# A nanobody against the helical face of Rhizobium RepC

A phenylalanine sits in the middle of this site on RepC, the replication initiation protein of Rhizobium. It shares a helix with an aspartate and a glutamate, while neighbouring helices add largely nonpolar surface and an adjoining loop presents an arginine and a proline. The binder is a 113-residue nanobody.

Target sequence: SLNAGDLGTACPDAMEFIGDVRSDRDLIMGVSRMRGAFGVSASGWEEATREIGALCASATLVYVVQMQTRPAPGSDPIKNAGGYFRAMVRLIKAGQVDLPREIFKMKTVHL

Starting nanobody: DVQLQASGGGSVQAGGSLRLSCVASQNISDNTIMGWYRQVPGSQRERVALIWQGIVTYAGSVEGRFTISRDNAKNSIYLQMNNLKPEDSAVYYCRARNYGDYWGQGTQVTVSS

The two are predicted to dock like this:
């Protein structure tokens, strides 16, 4: 499942930029406020929340920002966060990416 | 390895200003998260300000008073601290994060009433 606690462990760099997050509602509000700075347009954000829900869209953007700051070893940094975000939303909607599982994998890397 | 050298601390009366500097030993990029943390004895280090690709965030207690900036040509970040208060007294550490996690040695800031 997706929640702010799991994201804090898996995506610590991205979550520090969002600020103090004590609930899933705080996460959604904080990410929505910051989405423009991370390169996601208002229309892109609205579409994402409509397609996969506000919590999942928020978690997706946090994940993308985390991968942009600390890409996997041997991988190039993500340079176009907005484009990558839209691609991830499409894959999640299509069932081709299991975001909770990807976040869980990130947690175990940091433990 | 990246080595970080922090400077600019000192003693100042409440209401005063200080500017901290942190110089990295190697080129830093906008994709490196840079920032300032502070610690008083007996407490954990707390985030003061972060900068990444021009995006900044601040601890609530310093927002509006402190400004972080980055000069990639000088491999440096800065913290402009205005309207200082006694509760801002701490050792201030700079930090750089990319594939590694690097800390400076810290610089003492003391704000007297």
């Amino acid at each position: 499942s997706l929640n702010a606690g799991d994201l804090g462990t898996a995506c610590p760099d991205a979550m520090e930029f969002i600020g103090d997050v004590r609930s899933d509602r705080d996460l959604i509000m904080g990410v929505s406020r910051m989405r423009g700075a991370f390169g996601v347009s208002a229309s892109g954000w609205e579409e994402a929340t409509r397609e996969i829900g506000a919590l999942c869209a928020s978690a997706t953007l946090v994940y993308v920002v985390q991968m942009q700051t600390r890409p996997a070893p041997g991988s190039d940094p993500i340079k176009n966060a907005g484009g990558y975000f839209r691609a991830m939303v499409r894959l999640i909607k299509a069932g081709q990416v299991d975001l909770p599982r990807e976040i869980f994998k990130m947690k175990t890397v940091h433990l | 390895d990246v080595q970080l050298q922090a400077s600019g601390g000192g003693s100042v009366q409440a209401g005063g200003s200080l500017r901290l500097s942190c110089v990295a030993s190697q080129n830093i990029s906008d994709n490196t998260i840079m920032g300032w943390y502070r610690q008083v004895p007996g407490s954990q280090r707390e985030r003061v300000a972060l900068i990444w690709q021009g995006i900044v965030t601040y601890a609530g207690s310093v927002e509006g008073r402190f400004t972080i900036s980055r000069d990639n040509a000088k491999n440096s970040i800065y913290l402009q601290m205005n309207n200082l208060k006694p509760e801002d007294s701490a050792v201030y550490y700079c930090r750089a994060r990319n594939y590694g996690d690097y800390w400076g040695q810290g610089t003492q800031v003391t704000v007297s009433s």

Every structure and binding outcome here is predicted by computation, and none is measured. Numbering runs sequentially along each chain and follows no antibody scheme.

In the starting model, binder Ile33 from CDR1 and Leu50, Trp52, Ile55 and Thr57 from CDR2 surround that phenylalanine, target Phe17. Binder Tyr37 and Arg47, both in the framework, meet target Glu16, and Arg97 in CDR3 pairs with target Asp13 and Glu16. Each candidate is built from and compared with the incumbent, the best design so far. All mutations are in the binder.

## The acidic helix and the CDR1 edge

In complex with RepC, the p.Arg97Ala variant is predicted to have much lower affinity. Alanine removes the salt bridges to target Asp13 and Glu16, along with the packing on Asp13, and no reliable pose emerges. In this background the charge pairing seems to outweigh any repulsion from nearby target Arg70. The starting design remains the incumbent.

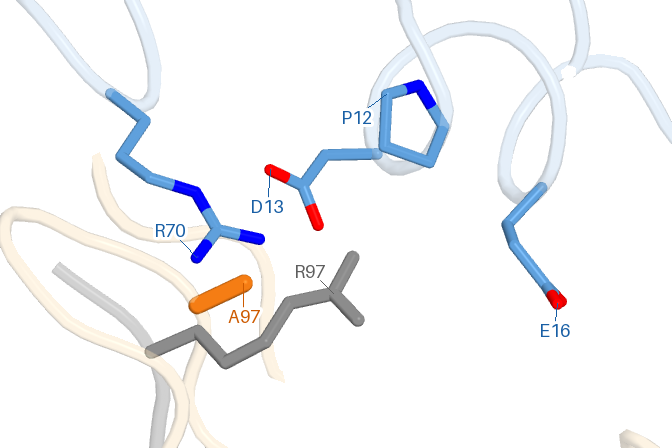
The p.Arg97Ala site, with the old side chain in gray, the new one in orange, and target Pro12, Asp13, Glu16 and Arg70 in blue. Dashes in these pictures mark polar contacts in a single prediction; the text follows the consensus of the predictions, so the two can differ.

Where p.Ile33Leu and p.Thr57Asp are made together, predicted affinity falls steeply. Binder Ile33 had rested on target Asp13, Phe17 and Thr69, and Thr57 on Phe17; the mutant cannot be placed with confidence. A carboxylate beside an aromatic ring on an already acidic helix is a plausible liability, but this pair cannot separate that from the altered branching at 33. Neither is kept.

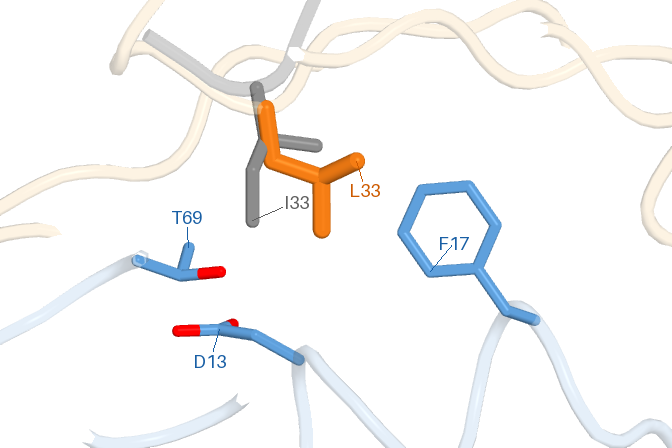
The p.Ile33Leu mutation beside target Asp13, Phe17 and Thr69.

After p.Asn31Ala and p.Ile33Gly, the binder is expected to hold RepC far more loosely than the incumbent does. Alanine cannot make the hydrogen bond from binder Asn31 to the backbone of target Gln68, and glycine deletes the side chain at 33 while probably loosening CDR1. Either loss could explain why the model finds no dependable complex, and both mutations are discarded.

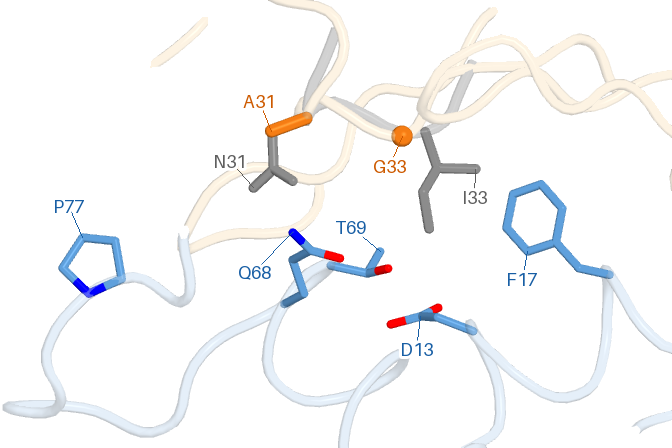
The p.Asn31Ala and p.Ile33Gly mutations with target Asp13, Phe17, Gln68, Thr69 and Pro77.

## CDR2 and CDR3, from the phenylalanine to the loop

Together, p.Ile51Arg and p.Gln53Val render the binder much less potent in predicted binding. Binder Ile51 only grazes target Phe17, whereas Gln53 hydrogen-bonds to target Gln68. Valine has no polar group for that bond, and arginine might disturb the packing of CDR2 itself, though without a trustworthy pose both ideas remain conjecture. The incumbent stands.

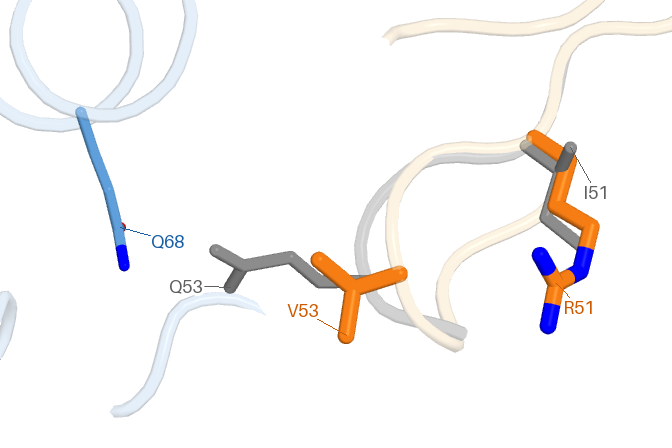
The p.Ile51Arg and p.Gln53Val mutations with target Gln68.

Carrying p.Thr57Ser and p.Tyr99Leu, the binder is predicted to outperform the incumbent. Ser57 still lies against target Phe17 and now also hydrogen-bonds to its backbone. Perhaps shedding the threonine methyl lets the hydroxyl turn toward the main chain. In CDR3, Tyr99 had only brushed target Pro71, and Leu99 makes no consistent contact in this model. The contacts point to serine, although neither mutation is tested alone. Both are carried forward.

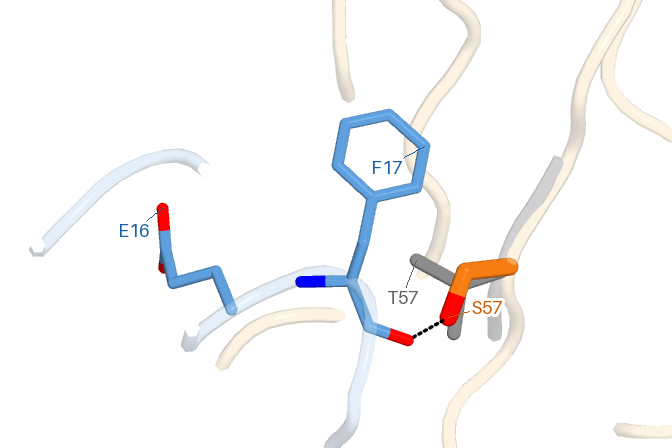
The p.Thr57Ser mutation beside target Glu16 and Phe17.

Once p.Arg97Lys and p.Asn98Gln are introduced, modelled binding is neither appreciably tighter nor weaker. Lysine keeps the salt bridges to target Asp13 and Glu16, suggesting that either positive group can serve. Residue 98 goes from a glancing contact with target Arg70 to a hydrogen bond through its own backbone, with no evident net benefit. The pair is not adopted.

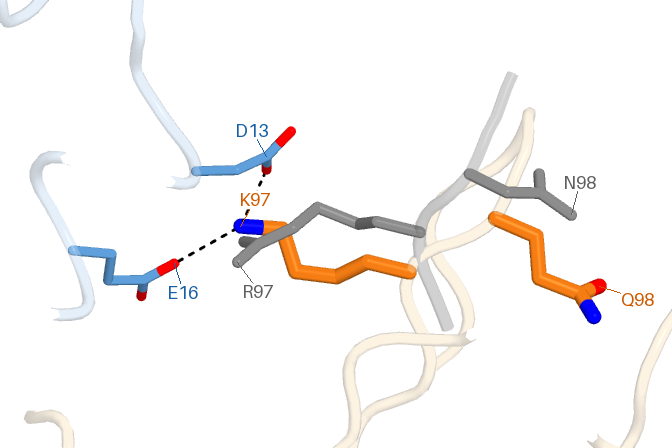
The p.Arg97Lys and p.Asn98Gln mutations with target Asp13 and Glu16.

## The nonpolar patch around target Met34

For the binder in complex with RepC, p.Ile55Leu is predicted to be a strongly affinity-enhancing change. In the incumbent, Ile55 lies on target Ala37 and Phe38; leucine instead reaches Phe17, Met34 and Ala37. Binder Trp52 shifts too, gaining target Ala14 and Met34 while leaving Gln68 and Thr69, and binder Ile33 comes off Phe17. Leucine is the same size as isoleucine but branches one carbon farther out, so the gain probably comes from a shape that seats CDR2 better between the helices. This candidate becomes the incumbent.

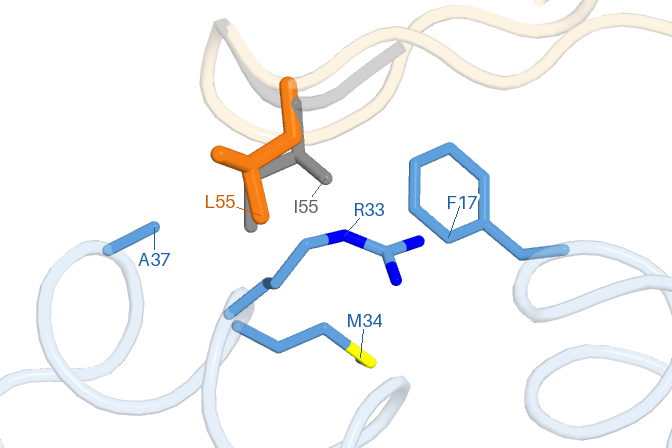
The p.Ile55Leu mutation with target Phe17, Arg33, Met34 and Ala37, the old binder superposed on the new pose.

Where p.Leu55Ile is combined with p.Asn98Gly, computed affinity drops sharply. Residue 55 trades target Met34 for Phe38, and binder Trp52 returns to target Gln68 and Thr69, losing Ala14, Met34 and Val65. Gly98 also lacks the backbone hydrogen bond that Asn98 makes to target Arg70 in the incumbent. Much of the previous rearrangement is undone, consistent with a preference for leucine, though glycine may add to the cost. Leu55 and Asn98 stay.

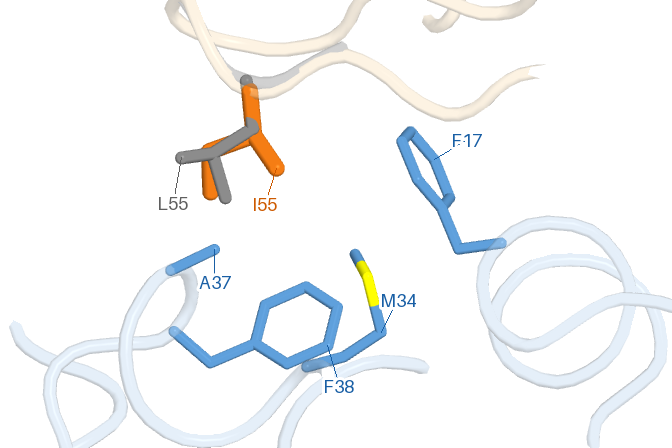
The p.Leu55Ile mutation with target Phe17, Met34, Ala37 and Phe38, the old binder superposed on the new pose.

## The surface around target Glu16 and Phe17

After p.Leu50Tyr and p.Val56Thr, the predicted grip on RepC is far looser than the incumbent's. Binder Leu50 fits against target Glu16 and Phe17, while Val56 hardly reaches Phe17. No convincing pose is found for the mutant. I suspect that the tyrosine ring crowds the centre of the interface, but threonine cannot be excluded. Both are dropped.

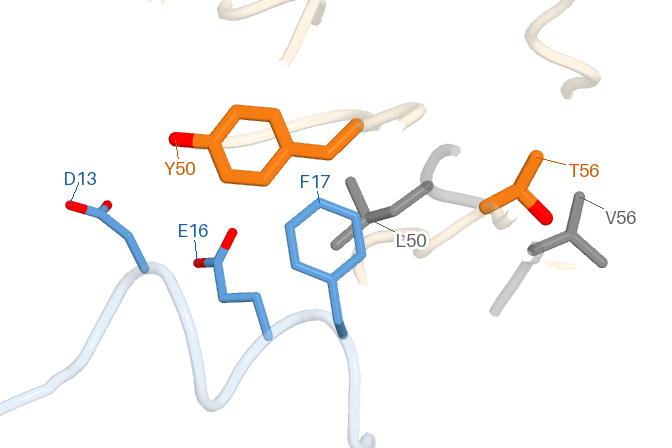
The p.Leu50Tyr and p.Val56Thr mutations with target Asp13, Glu16 and Phe17.

On its own, p.Ser57Asp renders the nanobody a far less potent binder in the prediction. The serine had touched target Phe17 and hydrogen-bonded to its backbone, and with aspartate the placement becomes uncertain. A charged aspartate side chain cannot donate a hydrogen bond and is costly to strip of water, which may also explain the earlier candidate carrying Asp57. Serine is retained.

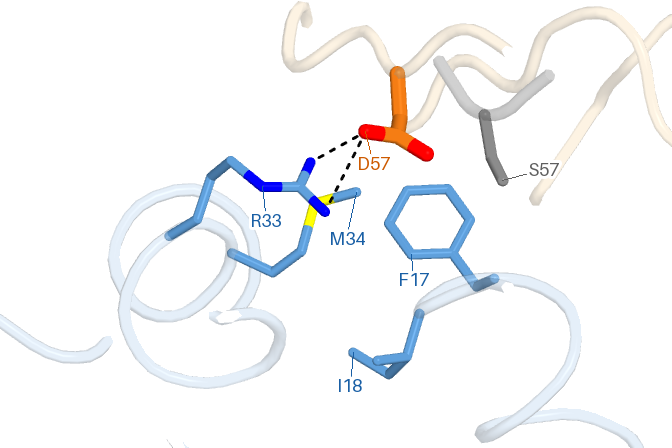
The p.Ser57Asp mutation with target Phe17, Ile18, Arg33 and Met34.

The binder carrying p.Asn31Ser and p.Leu50Trp is predicted to underperform the incumbent by a wide margin. It also docks differently. Asn31 had packed against target Gln68 and hydrogen-bonded to Thr69, whereas Ser31 merely skims Ala37. Residue 50 keeps target Phe17 but exchanges Glu16 for Met34. As with tyrosine, a large ring at 50 may not fit the original arrangement, although again a second mutation clouds the reading. Neither goes forward.

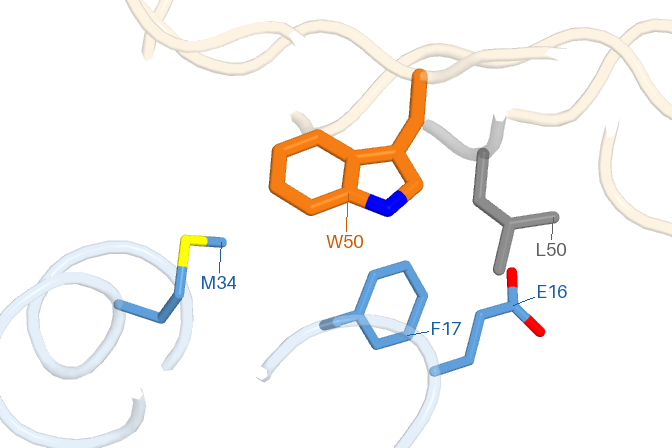
The p.Leu50Trp mutation with target Glu16, Phe17 and Met34.

Once p.Arg95Leu is introduced, the nanobody becomes a weaker binder in the model. Arg95, at the base of CDR3, forms a salt bridge with target Glu16, and leucine finds no lasting partner. Binder Tyr37 also loses its hydrogen bond and packing with Glu16, and Trp52 leaves target Met34. Binder Arg47 picks up a salt bridge to Glu16, apparently too little compensation. Arg95 seems to help organize this polar cluster, and it stays.

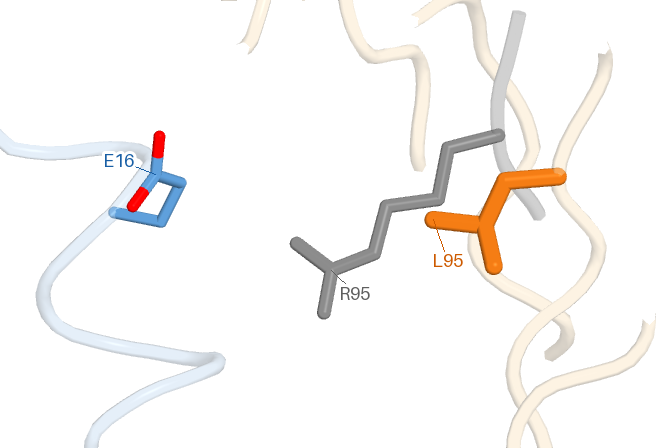
The p.Arg95Leu mutation opposite target Glu16.

## The CDR2 contacts and the CDR3 rim

The combination of p.Leu55Lys and p.Asn98Leu is computed to reduce affinity greatly. Leu55 had nestled among target Phe17, Met34 and Ala37, and the backbone of Asn98 had bonded to target Arg70. The mutant has no well-defined pose. Lysine would bring a charge into a nonpolar patch next to target Arg33, making it the likelier cause, though it is not isolated. The incumbent is unchanged.

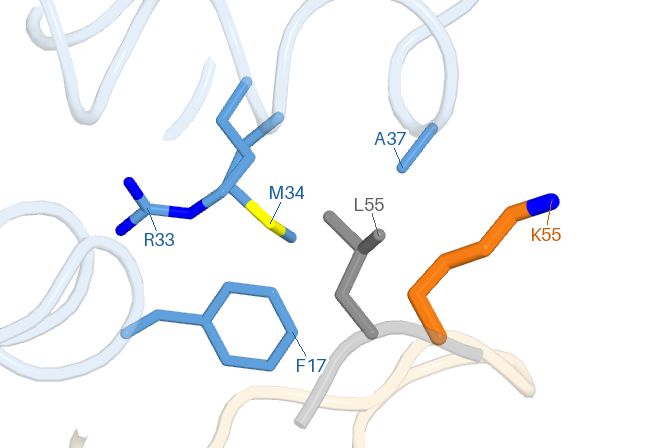
The p.Leu55Lys mutation with target Phe17, Arg33, Met34 and Ala37.

Where p.Leu50Ala and p.Leu99Ile are made, predicted affinity declines. Ala50 still touches target Phe17 but no longer reaches Glu16. Leu99, which rests on target Pro71 in the incumbent, gives way to an isoleucine that only brushes Thr69. Once more binder Tyr37 lets go of Glu16, Arg47 pairs with it, and Trp52 loses target Met34. Alanine may be too small where the aromatics are too large, but every change at 50 has come with a companion. Both leucines are kept.

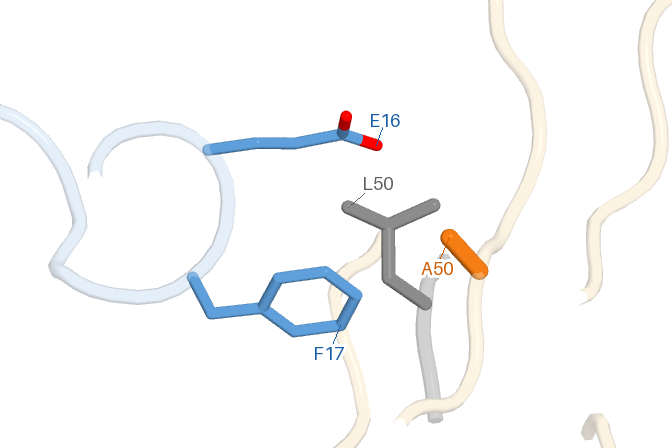
The p.Leu50Ala mutation beside target Glu16 and Phe17.

After p.Ser57His and p.Gly100Ser, the binder is expected to hold the target much more loosely. Histidine replaces the small hydroxyl bonded to the backbone of target Phe17, while Gly100 had only marginal contact with target Arg70. The model settles on no credible complex. An imidazole may simply be too bulky so near the target main chain, though a contribution from position 100 is possible. The pair is set aside.

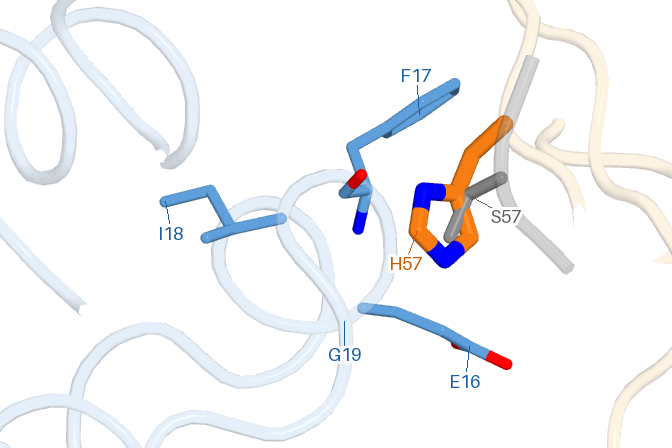
The p.Ser57His mutation with target Glu16, Phe17, Ile18 and Gly19.

With p.Ile51Ser and p.Gly100Thr, the binder roughly matches the incumbent in predicted binding. Residue 51 just grazes target Phe17 before and after, and Thr100 gives up the faint contact with target Arg70. Around target Thr69, binder Asn31 gains a backbone hydrogen bond and Trp52 gains packing as Ile33 withdraws. Both mutated positions look peripheral, which would explain the tolerance. The incumbent remains.

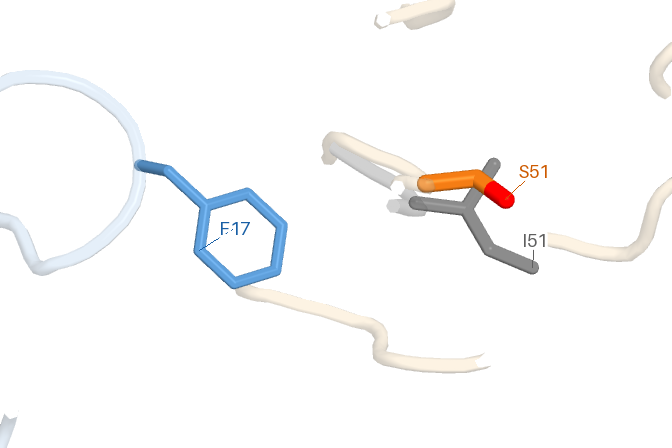
The p.Ile51Ser mutation near target Phe17.

## The charges between target Asp13 and Arg70

Together, p.Ile33Leu and p.Arg97Ala render the binder more potent in predicted binding. Leu33 keeps target Asp13 and releases Thr69, which binder Trp52 now touches as it leaves Met34. Ala97 surrenders the salt bridges to target Asp13 and Glu16 and lies against Arg70. Binder Arg95 now pairs with Asp13 as well as Glu16, albeit close to the like charge of Arg70. Both mutations are carried forward.

The same alanine alone was predicted to be very damaging in the starting design. Plausibly Arg95 can now serve the acidic pair, making Arg97 dispensable. Whether Leu33 or the previously adopted mutations allow this is unresolved.

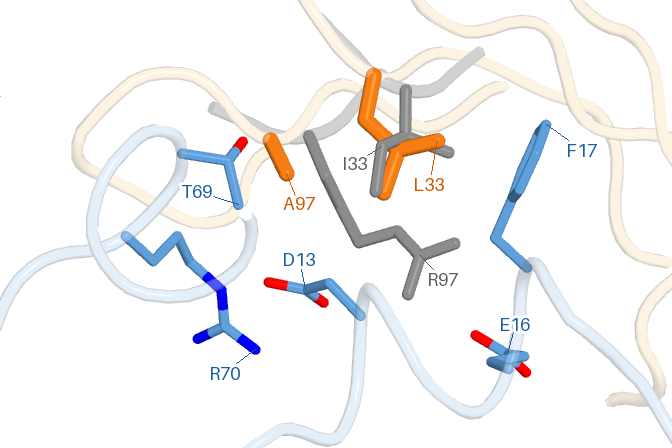
The p.Ile33Leu and p.Arg97Ala mutations with target Asp13, Glu16, Phe17, Thr69 and Arg70.

Once p.Ile51Trp and p.Arg95Glu are introduced, the nanobody is predicted to be a far weaker binder. Trp51 remains at the fringe of target Phe17. Glu95 forms a salt bridge with target Arg70 but abandons Asp13 and Glu16. Binder Tyr37 loses Glu16, and Arg47 loses its hydrogen bond to that residue's backbone while gaining a salt bridge to Asp13. Reversing the charge that faces the acidic helix is the natural explanation, although tryptophan may contribute. Neither is kept.

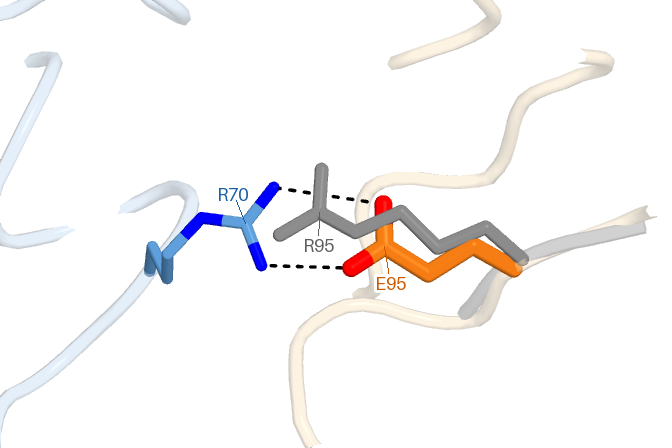
The p.Arg95Glu mutation with target Arg70, the old binder superposed on the new pose.

## The whole interface

The best design overall carries p.Ile33Leu, p.Ile55Leu, p.Thr57Ser, p.Arg97Ala and p.Tyr99Leu. It is predicted to bind far better than the starting nanobody, with a confidently modelled interface.

Final nanobody: DVQLQASGGGSVQAGGSLRLSCVASQNISDNTLMGWYRQVPGSQRERVALIWQGLVSYAGSVEGRFTISRDNAKNSIYLQMNNLKPEDSAVYYCRAANLGDYWGQGTQVTVSS

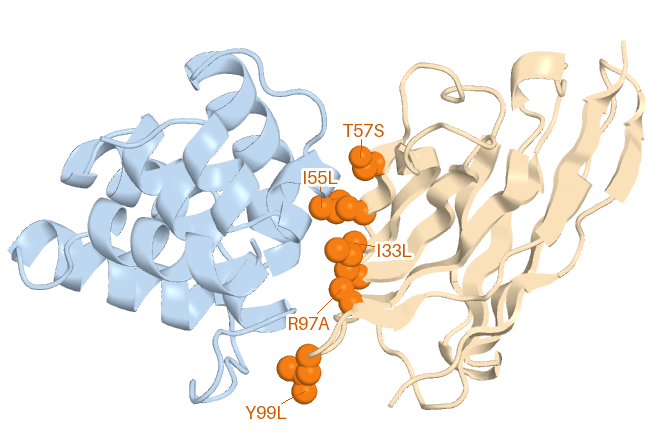
The final complex, with RepC in pale blue, the binder in pale orange and the side chains that differ from the start as orange spheres.

The predictions favor a closely fitted nonpolar collar around target Phe17, built from binder Leu50, Trp52 and Leu55. Leucine at 55, reaching target Met34, has the clearest support. A medium aliphatic side chain appears best at 50, while the case for Trp52 rests on its contacts alone. At 57 they favor a small hydroxyl that can bond to the Phe17 backbone.

Beside this collar, target Asp13 and Glu16 call for a positive partner, supplied by binder Arg95, with Tyr37 and Arg47 hydrogen-bonding to Glu16. Alanine at 97 is favored only in the setting where Arg95 covers both acids and Leu33 lies on Asp13. At the rim, binder Leu99 rests on target Pro71 and bonds backbone to backbone with Thr69, while binder Ala97 and Asp101 meet target Arg70.

The models argue against aspartate at 57 and against removing the positive charge at 95. On the less direct evidence of paired mutations, they also disfavor aromatics or alanine at 50, lysine at 55, histidine at 57, and stripping the contact side chains from CDR1.